Target, a bacterial four helix bundle protein: MNKVGYKKLIVWKKADELAYGAYRATKAFPKEEIYGLTSQLRRAVLSIPTNIAEGYGRQGKKELKYHINIALGSLAEVRYLLDFSLRFALGSY

Starting binder, an 86-residue minibinder: MPSEYPGFTPEEREKFVKEVKQIYIELQFLKPILEAIEDNGDFEKVFEEFMKEVKESGFDEEEEKEIKKELRKFLEEFEEEEEEEQ

Backbone model:
């Protein structure tokens, strides 16, 4: 039985759901964006729950802080990409 | 095909932005919690001091209530993990 505590963390669950939602929403992006916005957004959003999981209880406490900072940077990247995608989509309508 | 280029709706974007904000705040709170573990510190004191920072950050009352509720849930889950390890 897996006793890994990071899955109990509300913040990990929120990050996991964010990643799933972004993957689902970007499925509708144009094929031209597969290696552009789609790829960049998916990579950034997956980095968040991944780093929370790697840092929480398996890598030691110093690495936990390091991974949390990486997740924070990825959150900033996701915020930018969400804003950019909306502006770009508005130009497509 | 034009019908296959929906982008994010404004509602979807707003939802994602709110989720990003919530995750950001919780990760910022996690860092001083981890420091308290190393120093055998008081989690409630860390929570109280962090909520002072939240109050000074310009959130409205509804946002502050939600942040406090979510951070309290985080602490409860985290304290359960600590009890299991004893």
């Amino acid at each position: 039985m897996n006793k890994v505590g990071y899955k109990k963390l509300i913040v990990w669950k929120k990050a996991d759901e964010l990643a799933y939602g972004a993957y689902r929403a970007t499925k509708a992006f144009p094929k031209e964006e597969i290696y552009g916005l789609t790829s960049q957004l998916r990579r950034a959003v997956l980095s968040i729950p991944t780093n929370i999981a790697e840092g929480y209880g398996r890598q030691g406490k110093k690495e936990l802080k390091y991974h949390i900072n990486i997740a924070l940077g990825s959150l900033a990247e996701v915020r930018y990409l969400l804003d950019f995608s909306l502006r770009f989509a508005l130009g497509s309508y | 095909m034009p019908s296959e280029y929906p982008g994010f709706t404004p509602e979807e974007r707003e939802k994602f932005v709110k989720e990003v904000k919530q995750i950001y705040i919780e990760l910022q709170f996690l860092k001083p919690i981890l420091e308290a573990i190393e120093d055998n510190g008081d989690f409630e004191k860390v929570f109280e001091e962090f909520m002072k920072e939240v109050k000074e950050s310009g959130f409205d009352e509804e946002e502050e209530k939600e942040i406090k509720k979510e951070l309290r849930k985080f602490l409860e889950e985290f304290e359960e993990e600590e009890e299991e390890e004893q």

The site was a long, mostly helical face of the target. It offered nonpolar side chains such as Val11, Leu18, Ile68, Leu72, Leu75 and Leu82, among charged ones such as Lys14, Lys65 and Arg79. The binder laid helix 1 along this face, with its N-terminal loop near target Phe29 and its helix 3 beside target Lys8, Leu9 and Ile10.

All structures and binding outcomes here were predicted by computation, not measured. Each mutant was made from the parent sequence, meaning the best design up to that point, and compared with it.

## Mutant 1: Glu38, Lys73, Glu77

Glu38→Gln, Lys73→Leu and Glu77→Val were together expected to hurt binding. The new Val77 rested against target Lys8, but position 38 lost its packing with target Lys61, and position 73 with target Ile10. Far from the changes, binder Tyr5 also left target Pro30 and Phe88. These losses may have outweighed what the valine added.

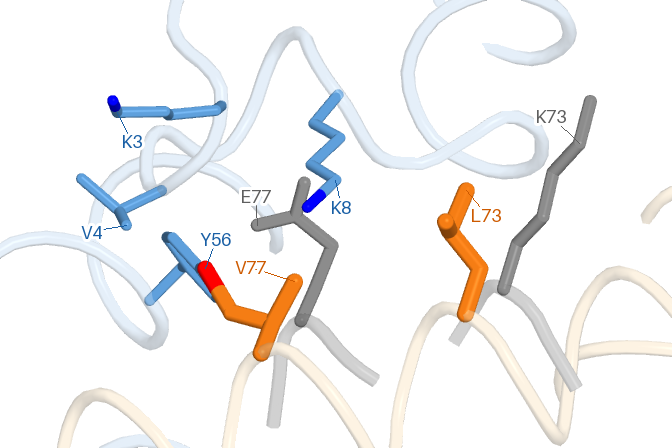
Glu77→Val and Lys73→Leu, old side chains gray and new orange, near target Lys8 and Tyr56 in blue, with the old binder laid onto the new pose. Dashes in these pictures mark polar contacts in a single prediction; the discussion ignores those that don't recur across predictions.

## Mutant 2: Tyr24

Tyr24→Thr was expected to help, and this mutant became the parent sequence. The tyrosine in helix 1 had leaned on target Leu72, whereas threonine only grazed Leu72 and Leu75. Elsewhere, binder Phe16 gained target Ala22 and binder Glu77 gained target Ile10, while contacts with target Ser85 and Ile68 were lost. Removing the bulky ring may have let the helix settle better: touching the target does not in itself make a side chain useful.

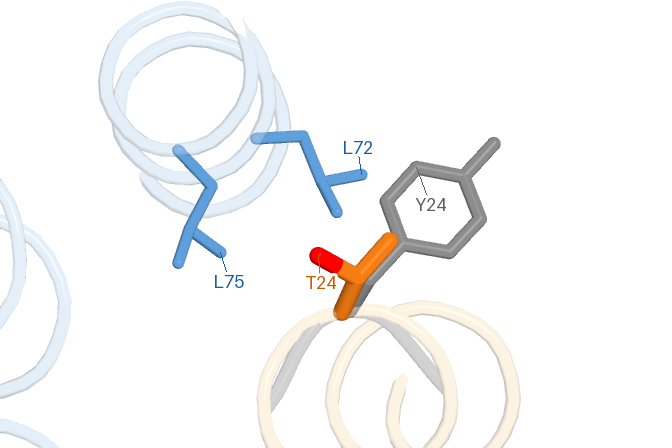
Tyr24→Thr beside target Leu72 and Leu75.

## Mutant 3: Pro6, Arg13, Glu26

Combining Pro6→Phe, Arg13→Phe and Glu26→Gln was expected to hurt. In the binder's loop, Phe6 spread over a target patch including Phe29, Leu37 and Phe88. In helix 1, Phe13 added target Leu82, while Gln26 kept target Val11 but lost the salt bridge, a pairing of opposite charges, to Lys14. Packing grew overall, so the contacts did not readily explain the result.

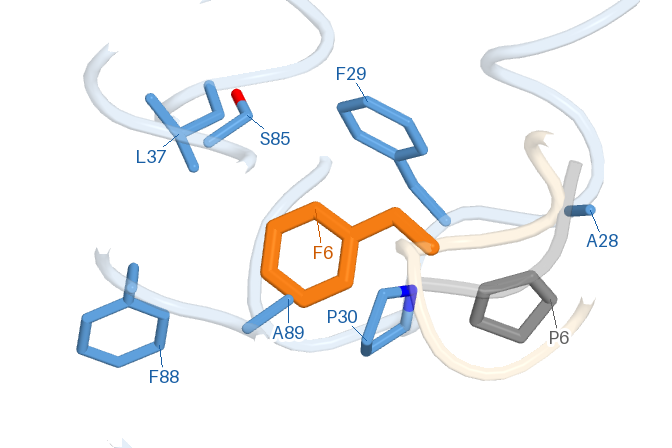
Pro6→Phe among target Phe29, Pro30, Leu37 and Phe88.

## Mutant 4: Tyr5, Glu70, Glu82

With Tyr5→Phe, Glu70→Gln and Glu82→Asp, the expected effect was to hurt binding. Phe5 settled against target Phe29, Ser85, Leu86 and Ala89, where tyrosine had made only light contact. In helix 3, Gln70 hydrogen-bonded to target Lys14, and position 82 still had no steady partner. Binder Val20 lost target Leu75 amid other shifts, but no clear cause emerged.

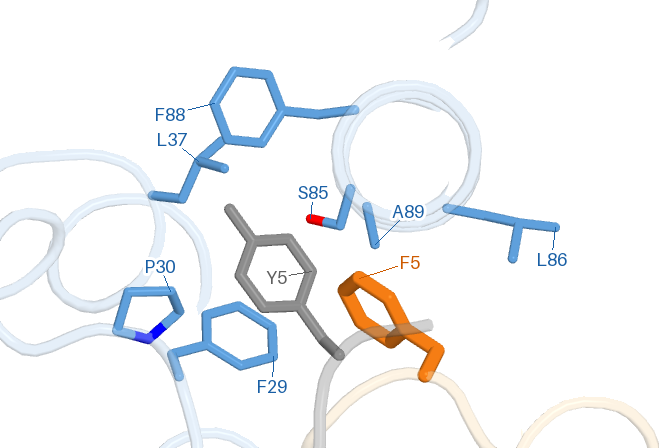
Tyr5→Phe near target Phe29, Ser85, Leu86 and Ala89.

## Mutant 5: Tyr5, Phe16, Ile23

Tyr5→Trp, Phe16→His and Ile23→Glu were expected to hurt greatly, and the binder took a different pose. Phe16 and Ile23 had covered a largely nonpolar stretch, including target Val11, Leu18, Leu75 and Leu82. Now His16 met target Ala25, Trp5 met Ala28, and Glu23 merely brushed Glu17 and Leu18. Burying polar or charged groups is costly, which plausibly displaced helix 1.

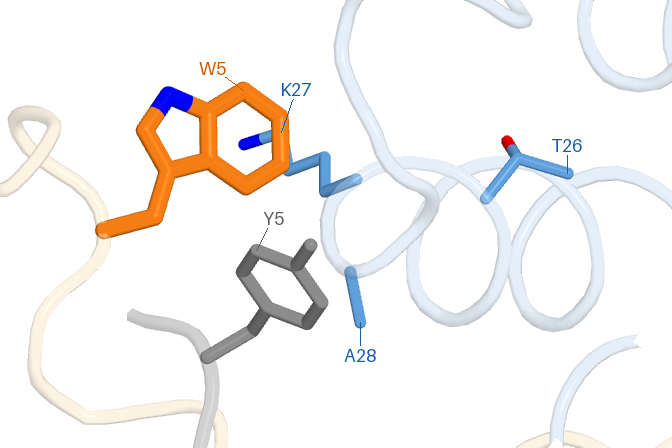
Tyr5→Trp near target Thr26, Lys27 and Ala28, with the old binder laid onto the new pose.

## Mutant 6: Leu27, Lys31, Glu35

The helix 1 changes Leu27→Gln, Lys31→Arg and Glu35→Ala were expected to hurt severely, and the binder could not be placed reliably. In the parent sequence, Leu27 sat among target Val11, Ile52 and Leu72, Lys31 hydrogen-bonded to target Asn69, and Glu35 paired with target Lys65. Glutamine probably suited that nonpolar cluster poorly, and alanine could not keep the salt bridge.

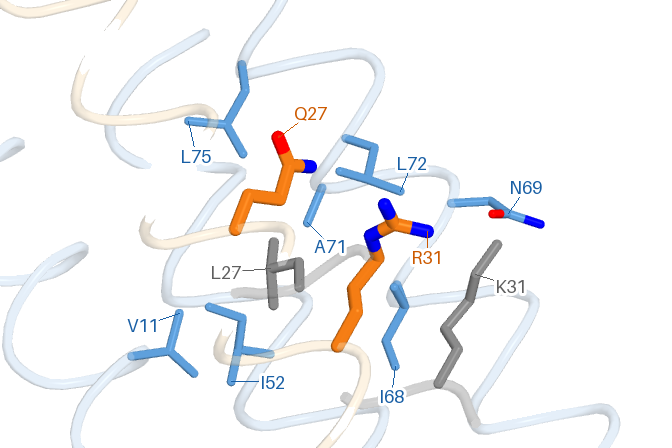
Leu27→Gln and Lys31→Arg laid onto the parent's pose, near target Val11, Ile52, Asn69 and Leu72.

## Mutant 7: Glu19, Leu27, Lys31

This mutant carried Glu19→Tyr, Leu27→Lys and Lys31→Tyr, a set expected to hurt badly. No trustworthy pose emerged, leaving only the old contacts to reason from. Glu19 had only skimmed target Leu18. Likelier causes were a charge facing target Val11, Ile52 and Leu72, or the loss of binder Lys31 and its hydrogen bond.

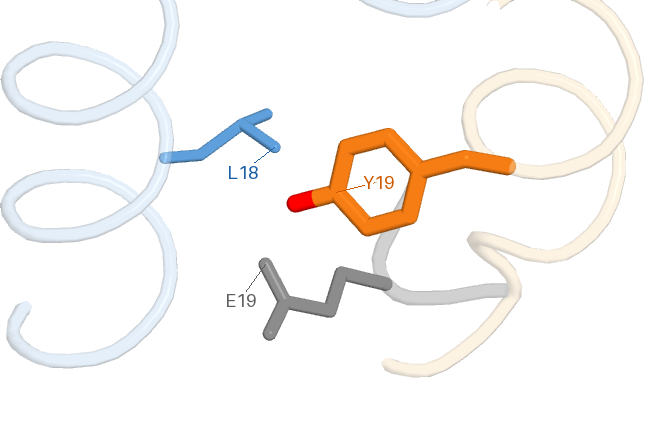
Glu19→Tyr laid onto the parent's pose, beside target Leu18.

## Mutant 8: Ile23

Ile23→Val was expected to make little difference and was not kept. Valine, one carbon smaller, still reached target Val11, Lys14, Leu18 and Leu75 from helix 1, though no longer Ala15. A branched nonpolar side chain of either size seemed sufficient here.

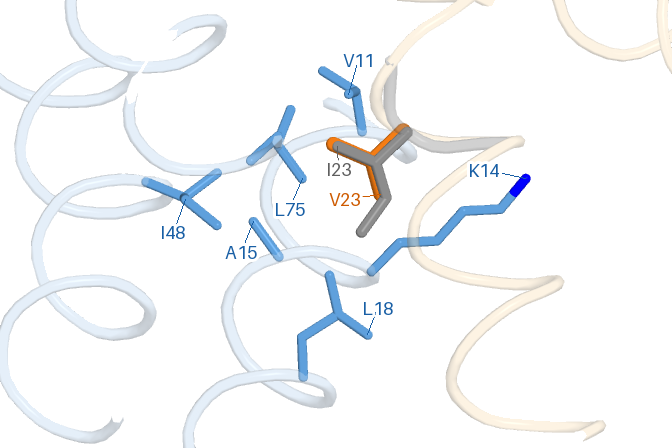
Ile23→Val among target Val11, Lys14, Ala15, Leu18 and Leu75.

## Mutant 9: Glu26, Leu30, Phe78

Together, Glu26→Gln, Leu30→Gln and Phe78→Met were expected to help, and they joined Thr24 in the parent sequence. Met78 in helix 3 lay against target Tyr56, whereas phenylalanine had only grazed target Leu9. Both glutamines touched the target lightly, giving up the salt bridge to Lys14 and close packing with Ile68, which binder Leu27 regained. Flexible methionine may have fitted better than a rigid ring, but its contribution was not isolated.

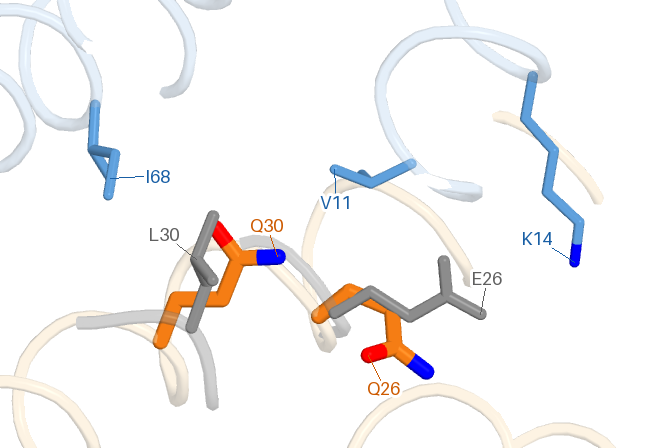
Glu26→Gln and Leu30→Gln near target Val11, Lys14 and Ile68.

## Mutant 10: Lys73

The expected effect of Lys73→Gln was neutral, so the parent sequence stood. This helix 3 lysine had no steady partner, and glutamine only brushed target Ile10, while binder Glu77 picked up target Lys8. The position was probably too peripheral for its charge to matter much.

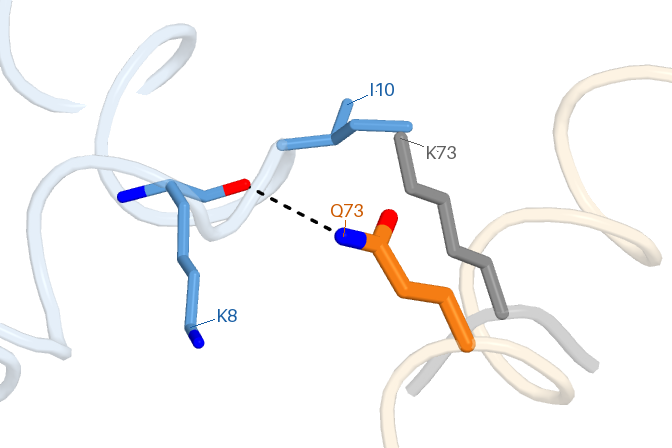
Lys73→Gln near target Lys8 and Ile10.

## Mutant 11: Gly7, Arg13, Gln28

Gly7→Leu, Arg13→Leu and Gln28→Leu were expected to hurt a great deal. Yet Leu7 covered the patch around target Phe29 and Phe88, Leu13 added target Leu82, and Leu28 kept target Leu72. Binder Glu82 lost a salt bridge to target Lys61, and binder Pro2 left target Leu90. The contacts hardly explained so large a drop; the loop may have depended on glycine's backbone freedom.

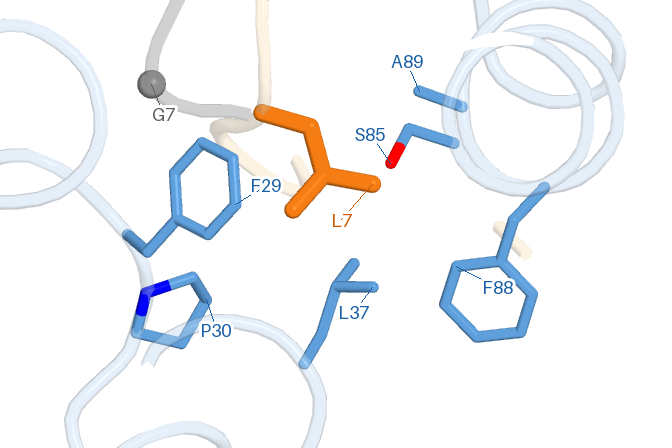
Gly7→Leu near target Phe29, Leu37 and Phe88, with the old binder laid onto the new pose.

## Mutant 12: Pro6, Gln30, Glu81

Introducing Pro6→Glu, Gln30→Asn and Glu81→Lys was expected to hurt sharply. The old residues had touched lightly at most, and so did the new: Glu6 near target Phe29, Asn30 near target Ile68 and Lys81 near target Tyr56. Binder Pro2 lost target Leu90, but the contacts left the size of the effect unexplained. Losing proline's rigidity, or placing asparagine in a helix, might have contributed.

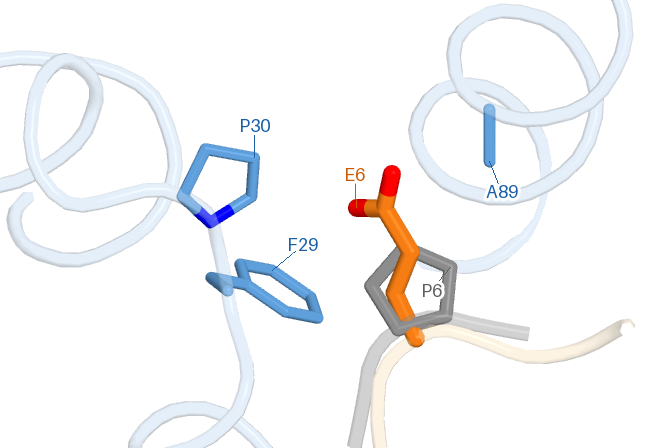
Pro6→Glu near target Phe29, Pro30 and Ala89.

## Mutant 13: Arg13, Gln28, Glu82

Arg13→Lys, Gln28→Phe and Glu82→Gln were expected to hurt substantially. Lys13 formed a salt bridge with target Asp83, while Gln82 lost the one with target Lys61. Phe28 stayed on target Leu72, but binder Ile23 lost target Val11 and binder Leu27 lost target Ile68. The larger ring may have disturbed the middle of helix 1, although it was not tested alone.

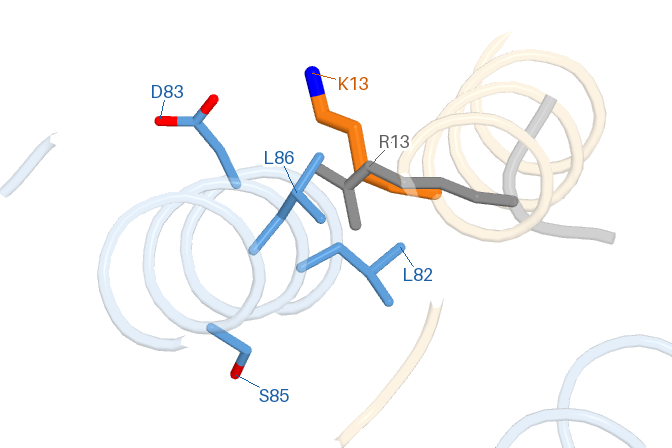
Arg13→Lys beside target Leu82, Asp83 and Leu86.

## Mutant 14: Met1, Ile23, Glu77

Met1→Ser, Ile23→Val and Glu77→Ile were expected to help, and all three entered the parent sequence. Position 1 had no steady contact either way, and Val23 again gave up target Ala15. Ile77 lay against target Lys8, where glutamate had only grazed Leu9, and binder Gln30 closed onto target Tyr56 and Ile68. Since Val23 alone had been neutral, isoleucine meeting the lysine's nonpolar stem was a plausible but unproven source of the gain.

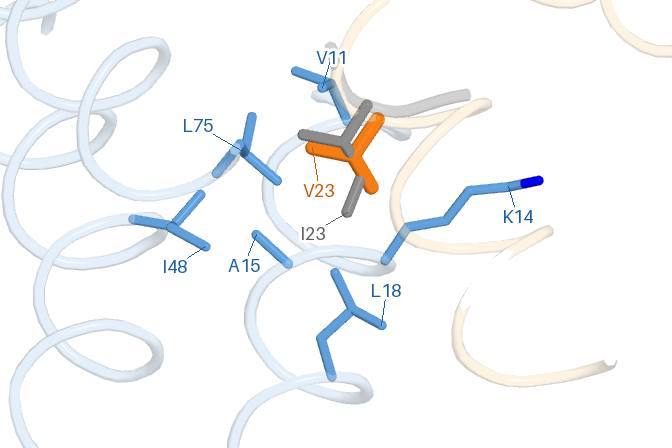
Ile23→Val with target Val11, Ala15, Leu18 and Leu75.

## Mutant 15: Pro2

Pro2→Ile was expected neither to help nor to hurt, and was not carried forward. Neither residue held steadily to the target, suggesting that the tip of the binder's loop contributed little in this parent sequence.

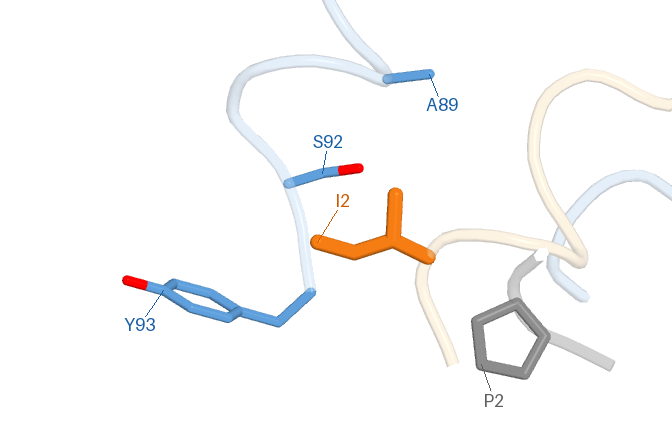
Pro2→Ile with target Ala89, Ser92 and Tyr93.

## Mutant 16: Val23, Gln26, Ile37

Val23→Ile, Gln26→Glu and Ile37→Val left expected binding about the same, and the parent sequence stayed. Ile23 recovered target Ala15, Glu26 recovered its salt bridge to target Lys14, and Val37 kept target Lys61. The bridge may have added little because binder Glu19 and Glu70 already paired with that lysine.

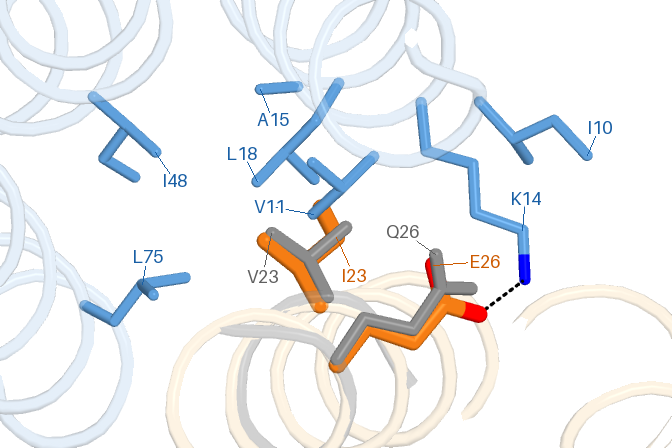
Val23→Ile and Gln26→Glu near target Val11, Lys14 and Ala15.

## Mutant 17: Tyr5, Phe8, Leu34

Taken together, Tyr5→Ile, Phe8→Ser and Leu34→Asn were expected to hurt heavily, leaving the binder's placement uncertain. Tyr5 had rested on target Pro30 and Ala89, Phe8 on target Ala25 and Leu82, and Leu34 on target Lys61, Leu64 and Lys65. The small polar replacements probably removed nonpolar support from both ends of the interface at once.

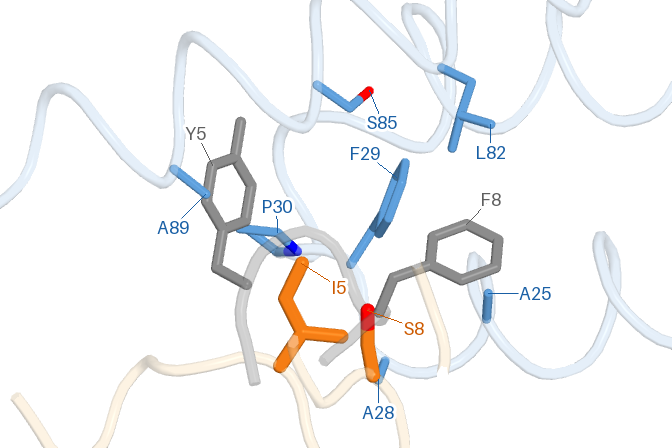
Tyr5→Ile and Phe8→Ser near target Ala25, Pro30, Leu82 and Ala89.

## Mutant 18: Phe16, Glu19, Leu27

Phe16→His, Glu19→Gly and Leu27→Lys were expected to hurt greatly, with no dependable pose. Phe16 had covered target Leu18, Ala22 and Leu82, Glu19 had paired with target Lys14, and Leu27 had sat among target Val11, Ile52 and Leu72. As in earlier mutants, polar groups at binder positions 16 and 27 were likely culprits, and glycine may also have loosened the helix.

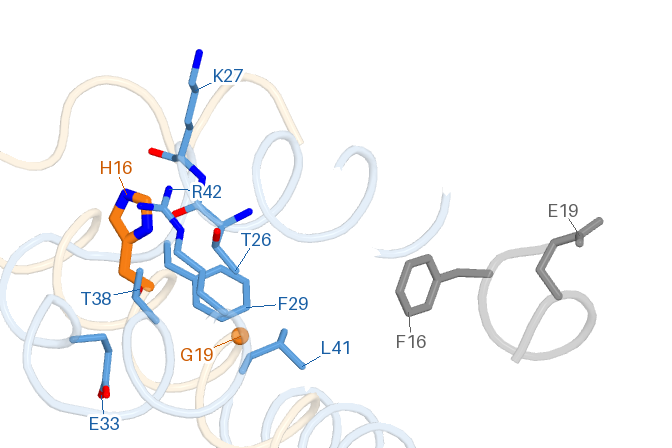
Phe16→His and Glu19→Gly laid onto the parent's pose, with target Phe29, Glu33, Leu41 and Arg42.

## The final design

Mutant 14 was the best design overall: SPSEYPGFTPEEREKFVKEVKQVTIQLQFQKPILEAIEDNGDFEKVFEEFMKEVKESGFDEEEEKEIKKELRKFLEIMEEEEEEEQ

It carried Met1→Ser, Ile23→Val, Tyr24→Thr, Glu26→Gln, Leu30→Gln, Glu77→Ile and Phe78→Met. It was predicted to bind far better than the start, with a confidently modelled interface.

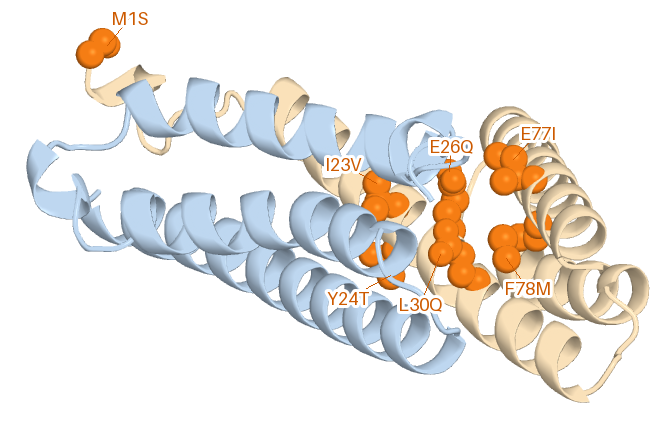
The final complex, target pale blue and binder pale orange, with side chains that differ from the start as orange spheres.

The predictions favored a nonpolar stripe on the binder: Phe8 and Phe16 against target Leu82, Val20 and valine or isoleucine at 23 against target Leu18, Leu27 among target Val11, Ile52 and Leu72, and Leu34 against target Leu64. Polar partners flanked it, with binder Glu19, Gln22 and Glu70 meeting target Lys14, Gln30 meeting target Tyr56, Lys31 meeting target Asn69, and Glu38 meeting target Lys65. Threonine was favored over bulky tyrosine at binder position 24, the only gain traced to a single change. Nonpolar Ile77 and Met78 in helix 3 were favored within their combinations.

The predictions argued most against polar or charged residues at binder positions 8, 16, 23, 27 and 34, though each was tried alongside other changes. They also disfavored the combinations that packed more nonpolar surface from the binder's loop around target Phe29, or that replaced binder Arg13 or Gln28. Keeping the stripe intact appeared to matter more than adding contacts around it.